Nanobody mutations against a META domain-containing protein

The nanobody covered a patch formed by two loop segments and a helical stretch of a META domain-containing protein from Altericroceibacterium. This surface mixed hydrophobic side chains with charged ones, most of them acidic. Every structure and outcome described here was computed, and none was measured in an experiment.

Target sequence: MRWSISCVLLLSLSACAIRPSADHQLADTRWRVTELDGEKPVGEKSADLTFSSNSLSANIGCNQIKGEWRVEERRLIAGPFGQTRMECRDIGLFEQEQALQSLLVASPTLTIENGRLTLQSSGHKAVLQQLNRQP

Starting nanobody sequence: QVQLQESGGGVVGPGGSLRLACAFSGRTDAINIAAWFRQTPGEERDFVAAIKWRKGTLSYGDFVEGRFTITRDNAKNTVNLQMNFLKPEDTADYYCAARAIFPDGEPYNYWGQGTQVTVSS

Modelled complex:
């Protein structure tokens, strides 16, 4: 009789909301990178991450990537990624793309707080803001 | 605020070598990234190589295939591009570039005037 503490009590719906899983918080959301390794993103186009229920797509600088995602023990497990093959034409875009891709494939730790997502690996850190509206 | 001056372009045969230099002056303490790009007529410019100013992290475009080396000389405030095993498709205008981050300003990108590299048979 372990761990069928079902939310049979209607008042217990709050218990699941007190500790929301990260994949419930990420599914069907969009996030804009506001900081990468302590610096603002470069380029005219924003670097955005879009989570569906089972896929992550991102504009990471010069290219777009897409792959599967899940969360395990506060780590984002993402990829393998398909990627477009656009050339980088401005200063810093290649480096941003490499850093973001390296971060995403490194199973970074994640923290979600007040519409802010932080992804951290041993080599890289990104801070993202949840998008409320589109430009 | 940051000035860039390229040198070292010229004409060389296939398989030859050239060394490009970019001299920086002005607010060189604000430089975050130094880079080389190239452009052939009728095409958009391509990324060649970059160096992060403080950490020294290097990046190369895929077409480089280990043939080029970017280095920084702190004493001379220069960034060099050693180009070896040159091919006719390396013929282009080569541009030095820098991204500066000022303490109280927005990031700003600086571009040199370009130096021509011609690899002819």
């Amino acid at each position: 009789m372990r761990w069928s503490i079902s939310c049979v009590l209607l008042l217990s719906l709050s218990a699941c909301a007190i500790r929301p899983s990260a994949d419930h918080q990420l599914a069907d959301t969009r996030w804009r990178v506001t900081e990468l390794d302590g610096e603002k993103p470069v380029g005219e186009k924003s670097a955005d991450l879009t989570f569906s229920s089972n896929s992550l797509s991102a504009n990471i600088g010069c290219n777009q990537i897409k792959g599967e995602w899940r969360v395990e023990e506060r780590r984002l497990i993402a990829g393998p990624f398909g990627q477009t093959r656009m050339e980088c034409r401005d200063i810093g875009l290649f480096e941003q793309e490499q850093a973001l891709q390296s971060l995403l494939v490194a199973s970074p730790t994640l923290t979600i707080e007040n519409g802010r997502l932080t992804l951290q690996s041993s080599g890289h850190k990104a801070v993202l803001q949840q998008l409320n509206r589109q430009p | 605020q940051v000035q860039l001056q390229e040198s070292g372009g010229g004409v060389v045969g296939p398989g030859g070598s050239l060394r490009l230099a970019c001299a920086f002056s002005g607010r060189t303490d604000a430089i975050n990234i130094a880079a080389w790009f190239r452009q052939t007529p009728g095409e958009e410019r391509d990324f060649v190589a970059a160096i992060k100013w403080r950490k020294g992290t290097l990046s190369y475009g895929d077409f480089v295939e280990g043939r080029f080396t970017i280095t920084r000389d702190n004493a001379k405030n220069t960034v060099n591009l050693q180009m070896n095993f040159l091919k006719p498709e390396d013929t282009a205008d080569y541009y030095c570039a820098a991204r500066a981050i000022f303490p109280d300003g927005e990031p700003y990108n600086y571009w040199g005037q370009g130096t021509q590299v011609t690899v002819s048979s």

Numbering runs sequentially along each chain, without an antibody scheme. On the target, one loop supplied Glu39 and Val42, another ran from Glu87 to Gly92, and the helical part held Phe94, Glu95 and Gln98. The starting binder touched these with all three CDR loops and with framework residues. All mutations were in the binder, and each mutant was compared with the baseline, the best design up to that point.

Mutant 1. Changing isoleucine 33 to arginine and alanine 34 to serine in CDR1, with tyrosine 108 to glycine in CDR3, came out ahead in the prediction. Ile33 had only packed against the target's Ile91. Arg33 kept that contact and added salt bridges to the target's Glu39 and Glu95, as suits a long side chain with a positive tip. Ser34 grazed Ile91, and position 108 had no lasting contact before or after. This mutant alone could not apportion the credit, and all three mutations entered the baseline.

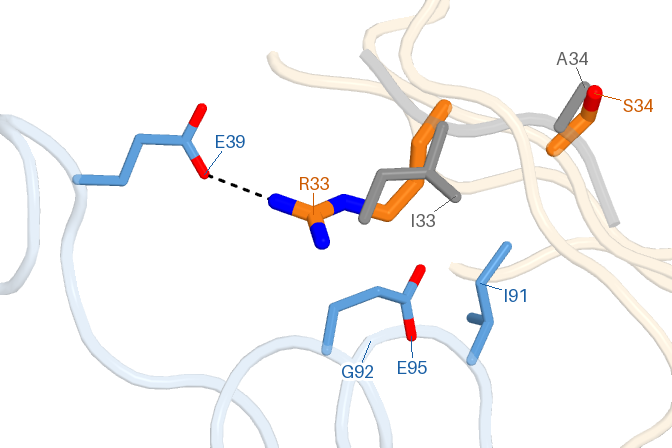
Isoleucine 33 to arginine and alanine 34 to serine near target Glu39, Ile91 and Glu95, with old side chains gray, new ones orange and target residues blue. In every panel, a dashed line is a polar contact in that particular model; the discussion ignores those that don't recur across predictions.

Mutant 2. Reverting arginine 33 to isoleucine scored below the baseline. Ile33 packed against the target's Ile91 and Glu95 but could form neither salt bridge. This single mutation showed that the arginine itself mattered, probably by pairing with the two glutamates, and Arg33 stayed.

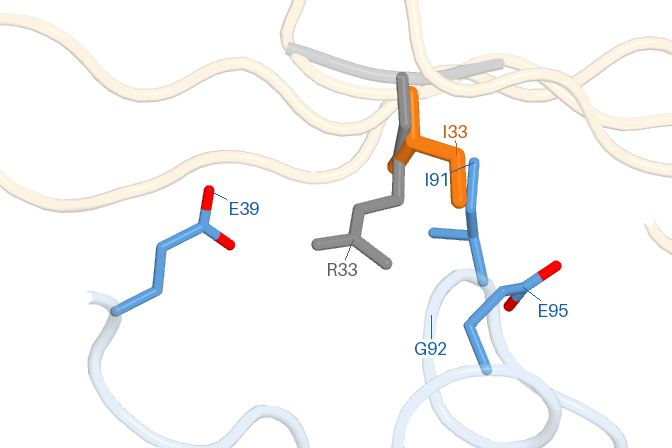
Arginine 33 to isoleucine beside target Glu39, Ile91 and Glu95.

Mutant 3. Alanine 50 to tyrosine, in CDR2, came out far behind in the prediction. Ala50 had rested against the target's Glu95, whereas the mutant could not be placed on the target with confidence. A space that suited a methyl group probably had no room for an aromatic ring.

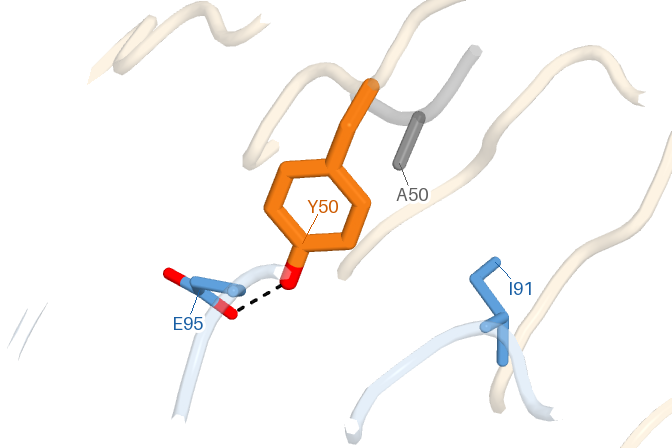
Alanine 50 to tyrosine near target Ile91 and Glu95.

Mutant 4. Arginine 33 to tyrosine, alanine 35 to leucine and alanine 98 to tyrosine together scored far below the baseline. No reliable binding arrangement emerged. The mutations removed the charge that paired with the target's glutamates and enlarged two alanines next to its Ile91, so lost salt bridges, crowding or both could have been responsible.

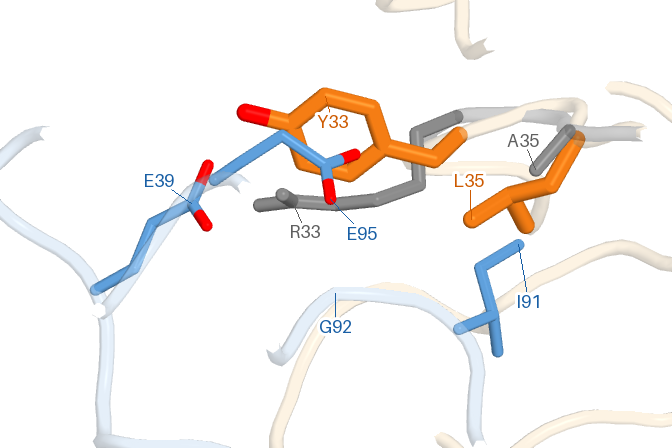
Arginine 33 to tyrosine and alanine 35 to leucine, overlaid on the baseline complex near target Glu39, Ile91 and Glu95.

Mutant 5. With arginine 33 to threonine, alanine 97 to phenylalanine and alanine 98 to isoleucine, the design fell far behind in the prediction. Its position on the target was uncertain. Threonine was too short and uncharged to replace the arginine's salt bridges, and a phenyl ring may not have fitted where Ala97 in CDR3 had met the target's Ile91.

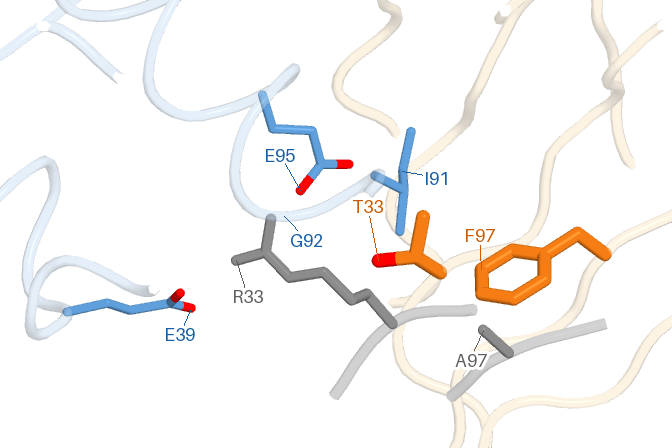
Arginine 33 to threonine and alanine 97 to phenylalanine near target Glu39, Ile91 and Glu95.

Mutant 6. The combination of arginine 33 to asparagine, serine 59 to phenylalanine and alanine 97 to tryptophan scored far below the baseline. Again there was no trustworthy model of the complex. Ser59 in CDR2 had only brushed the target's Phe94 and Glu95. Any effect of a ring there was obscured by the lost charge at 33 and the added bulk at 97.

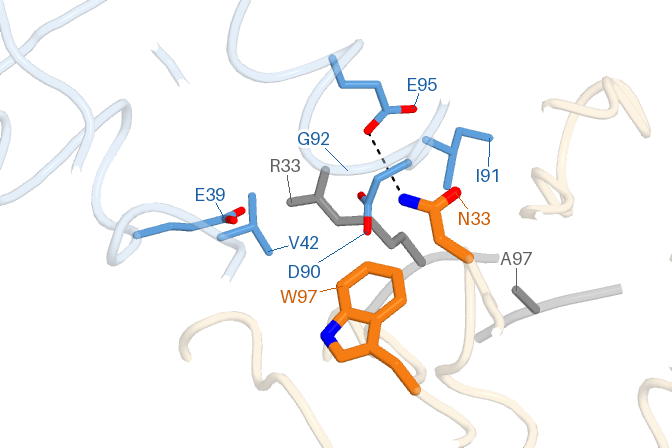
Arginine 33 to asparagine and alanine 97 to tryptophan near target Glu39, Asp90, Ile91 and Glu95.

Mutant 7. Three CDR3 mutations, alanine 98 to serine, arginine 99 to lysine and asparagine 109 to serine, came out far behind in the prediction. Asn109 had hydrogen-bonded to the target's Asp90 and packed against Ile91; the shorter serine lost the bond and only skimmed Ile91. Lys99 kept the arginine's contact with Ile91 but not with Val42, while position 98 remained marginal. The binder's Arg33 also lost its salt bridge to Glu95. These losses probably added up, although each substitution looked mild.

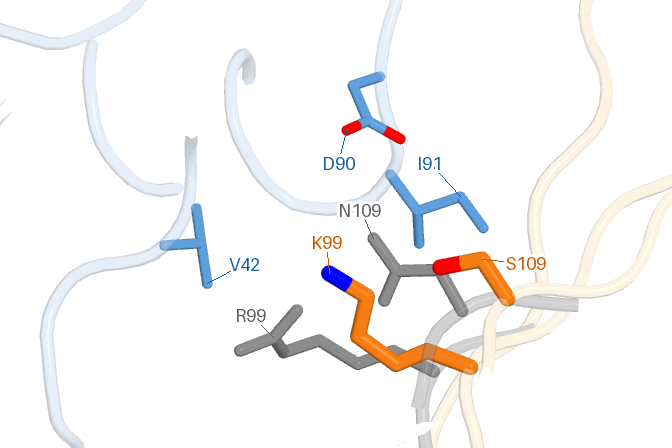
Arginine 99 to lysine and asparagine 109 to serine beside target Val42, Asp90 and Ile91.

Mutant 8. Serine 34 to isoleucine, alanine 50 to arginine and asparagine 109 to histidine left the design scoring far below the baseline. The prediction gave no dependable placement. An arginine near the target's Glu95 might have seemed complementary, but like the earlier tyrosine it may have been too large for position 50. The other two mutations, both beside the target's Ile91, could equally have contributed.

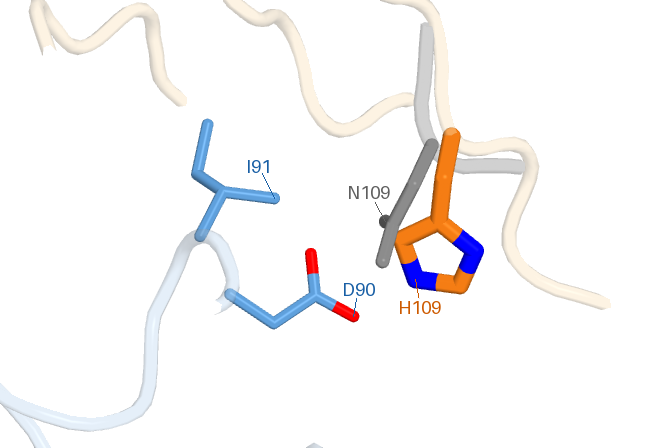
Asparagine 109 to histidine, overlaid on the baseline complex beside target Asp90 and Ile91.

Mutant 9. A design carrying arginine 33 to threonine, serine 34 to asparagine and arginine 99 to valine came out far behind in the prediction. It could not be docked convincingly. Two long positive side chains had become short neutral ones, presumably giving up the salt bridges at 33 and the reach from 99 to the target's Val42.

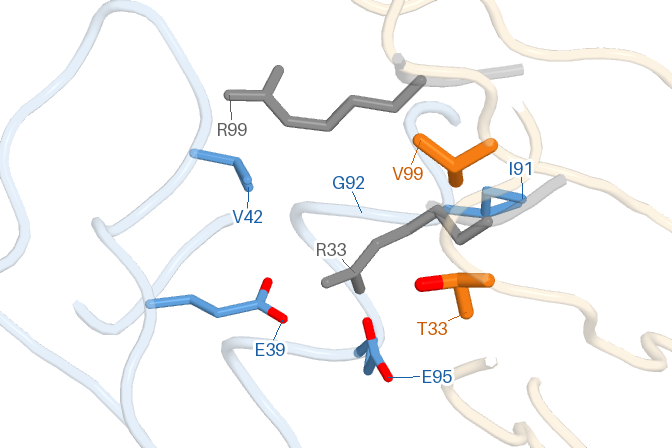
Arginine 33 to threonine and arginine 99 to valine near target Glu39, Val42, Ile91 and Glu95.

Mutant 10. Serine 59 to tryptophan scored above the baseline. Where serine had scarcely reached the target's helix, the broad indole ring lay against Phe94, Glu95 and Gln98. A backbone hydrogen bond also appeared between the binder's Phe47 and the target's Cys88. Covering more of the helix, including its aromatic side chain, was the likely benefit, and Trp59 was carried forward.

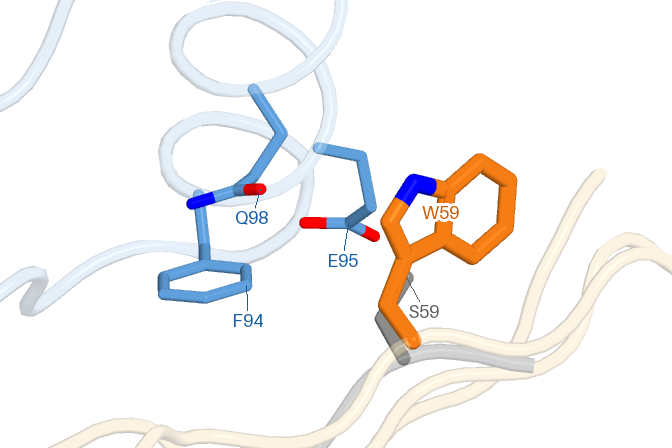
Serine 59 to tryptophan beside target Phe94, Glu95 and Gln98.

Mutant 11. Asparagine 32 to valine, alanine 35 to asparagine and alanine 98 to arginine came out behind in the prediction. Val32 could not keep the hydrogen bond to the target's Glu39. Asn35 traded packing on Ile91 for a hydrogen bond to Glu95, and Arg98 touched Ile91 as faintly as alanine had. The binder's Trp111 gained contact with Ile91, but Arg33 lost it and Arg99 left Val42. The new contacts apparently did not repay the losses.

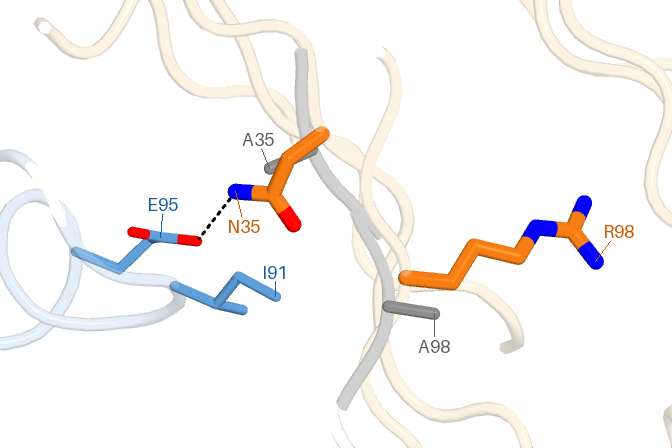
Alanine 35 to asparagine and alanine 98 to arginine near target Ile91 and Glu95.

Mutant 12. Alanine 97 to proline, arginine 99 to glutamine and proline 107 to threonine, all in CDR3, scored above the baseline. Pro97 and Gln99 both kept the packing on the target's Ile91, although the Val42 contact was lost, and position 107 stayed out of steady contact. The binder's Arg33 gained contact with Gly92, and its Asp46 stopped packing against the like-charged Glu87. These small shifts did not clearly explain the gain; proline may have stiffened the base of the loop. All three mutations joined the baseline.

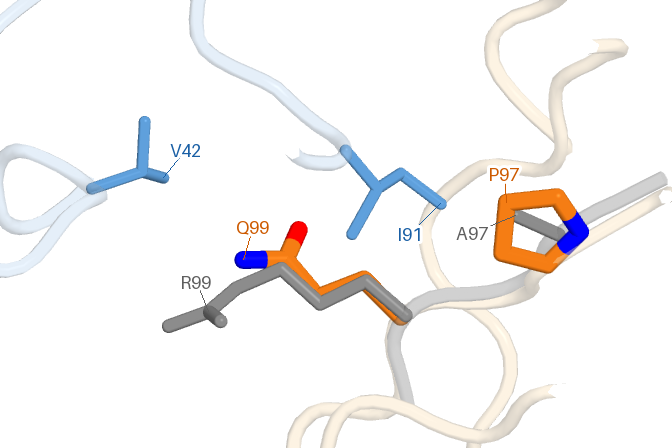
Arginine 99 to glutamine and alanine 97 to proline near target Val42 and Ile91.

Mutant 13. Glutamine 99 to glutamate scored about level with the baseline. Both side chains packed against the target's Ile91, suggesting that their shared shape counted for more than charge here. Gln99 was retained.

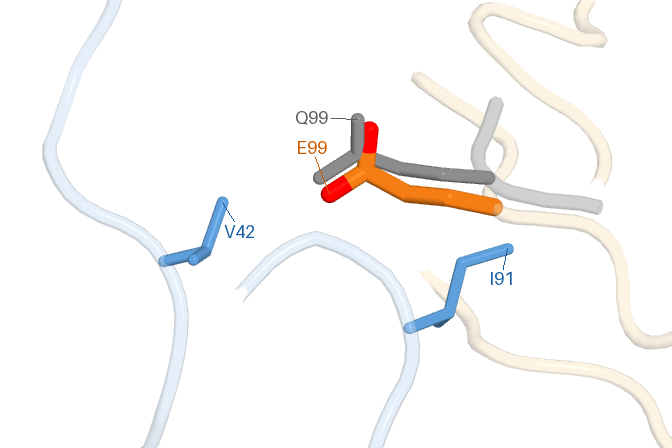
Glutamine 99 to glutamate near target Val42 and Ile91.

Mutant 14. Alanine 30 to serine, arginine 33 to histidine and tryptophan 59 to serine came out far behind in the prediction. The complex could not be modelled with confidence. Ala30 had made no regular contact, so the likelier causes were a shorter, mostly neutral histidine facing the target's glutamates and the removal of the ring from its helix.

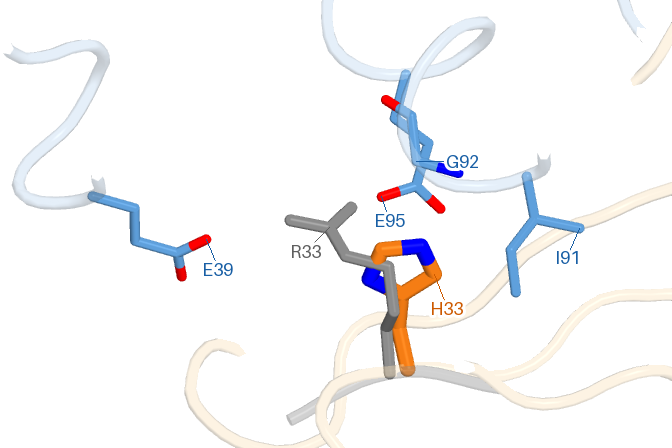
Arginine 33 to histidine near target Glu39, Ile91 and Glu95.

Mutant 15. With arginine 33 to lysine, alanine 35 to methionine and isoleucine 101 to valine, the design scored far below the baseline. No credible placement was found. Lysine kept the charge but lacked arginine's broad tip, which may have been needed to span the target's two glutamates. Met35 could also have crowded Ile91, so lysine was not tested cleanly. Ile101 had only grazed the target's Glu39.

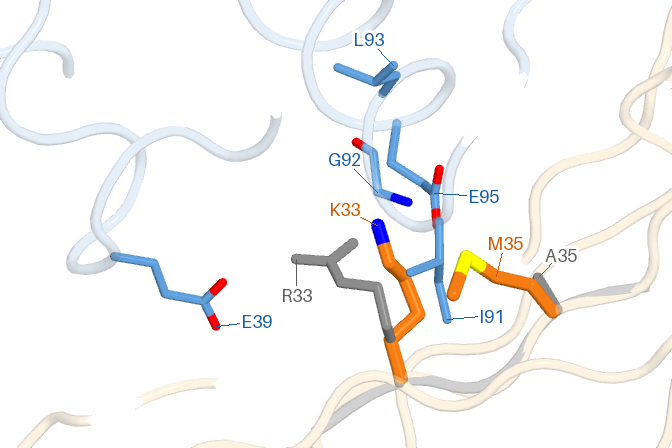
Arginine 33 to lysine and alanine 35 to methionine, overlaid on the baseline complex near target Glu39, Ile91 and Glu95.

Mutant 16. Tryptophan 59 to methionine, proline 97 to methionine and alanine 98 to tryptophan fell far behind in the prediction. The binder's position was left unresolved. A flexible chain replaced the flat ring on the target's helix while two compact residues beside its Ile91 grew, and either could have disturbed the fit.

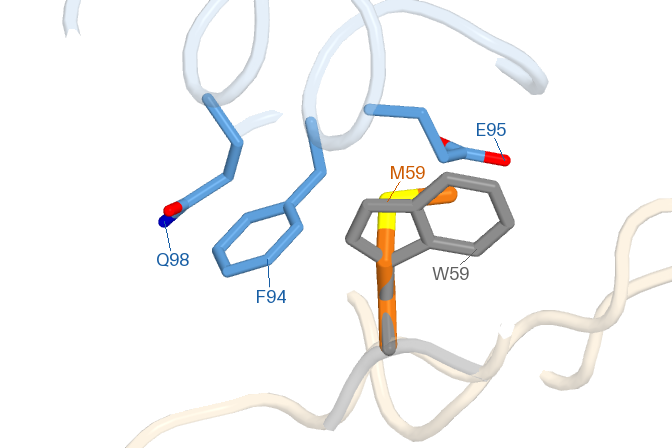
Tryptophan 59 to methionine, overlaid on the baseline complex beside target Phe94, Glu95 and Gln98.

The best design overall was mutant 12, which scored far above the start and had a confidently predicted interface. It carried Arg33, Ser34, Trp59, Pro97, Gln99, Thr107 and Gly108.

Final nanobody sequence: QVQLQESGGGVVGPGGSLRLACAFSGRTDAINRSAWFRQTPGEERDFVAAIKWRKGTLWYGDFVEGRFTITRDNAKNTVNLQMNFLKPEDTADYYCPAQAIFPDGETGNYWGQGTQVTVSS

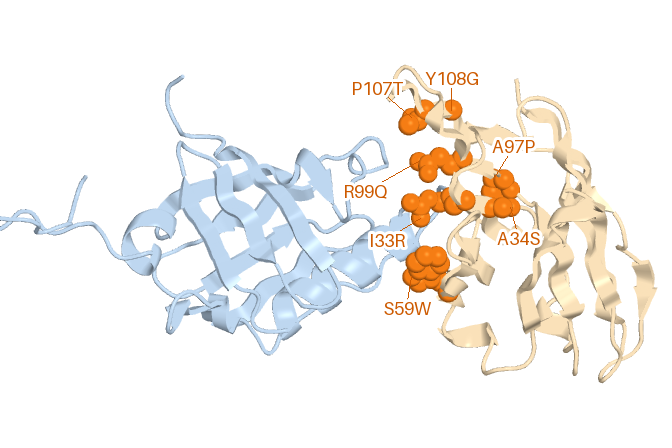
The final complex, with the target pale blue, the binder pale orange and side chains that differ from the start as orange spheres.

The predictions favored a binder that surrounded the target's Ile91, here with Arg33, Ala35, Phe37, Pro97, Gln99 and Asn109. Single mutations supported two choices most clearly: arginine at 33, bridging the target's Glu39 and Glu95, and tryptophan at 59, covering Phe94, Glu95 and Gln98. In the final model, the binder's Asn32 and Lys52 also engaged Glu39, and framework residues Glu44 and Arg45 held the target's Arg89, while Phe47 met Phe94. Position 99 accepted glutamine or glutamate.

The predictions also favored compact side chains at binder positions 35, 50 and 97, though only position 50 was tested alone. The changes to avoid were adding bulk at those sites and giving up Arg33 or Trp59. Mutants that replaced Asn32 or Asn109 also lost ground, always alongside other mutations.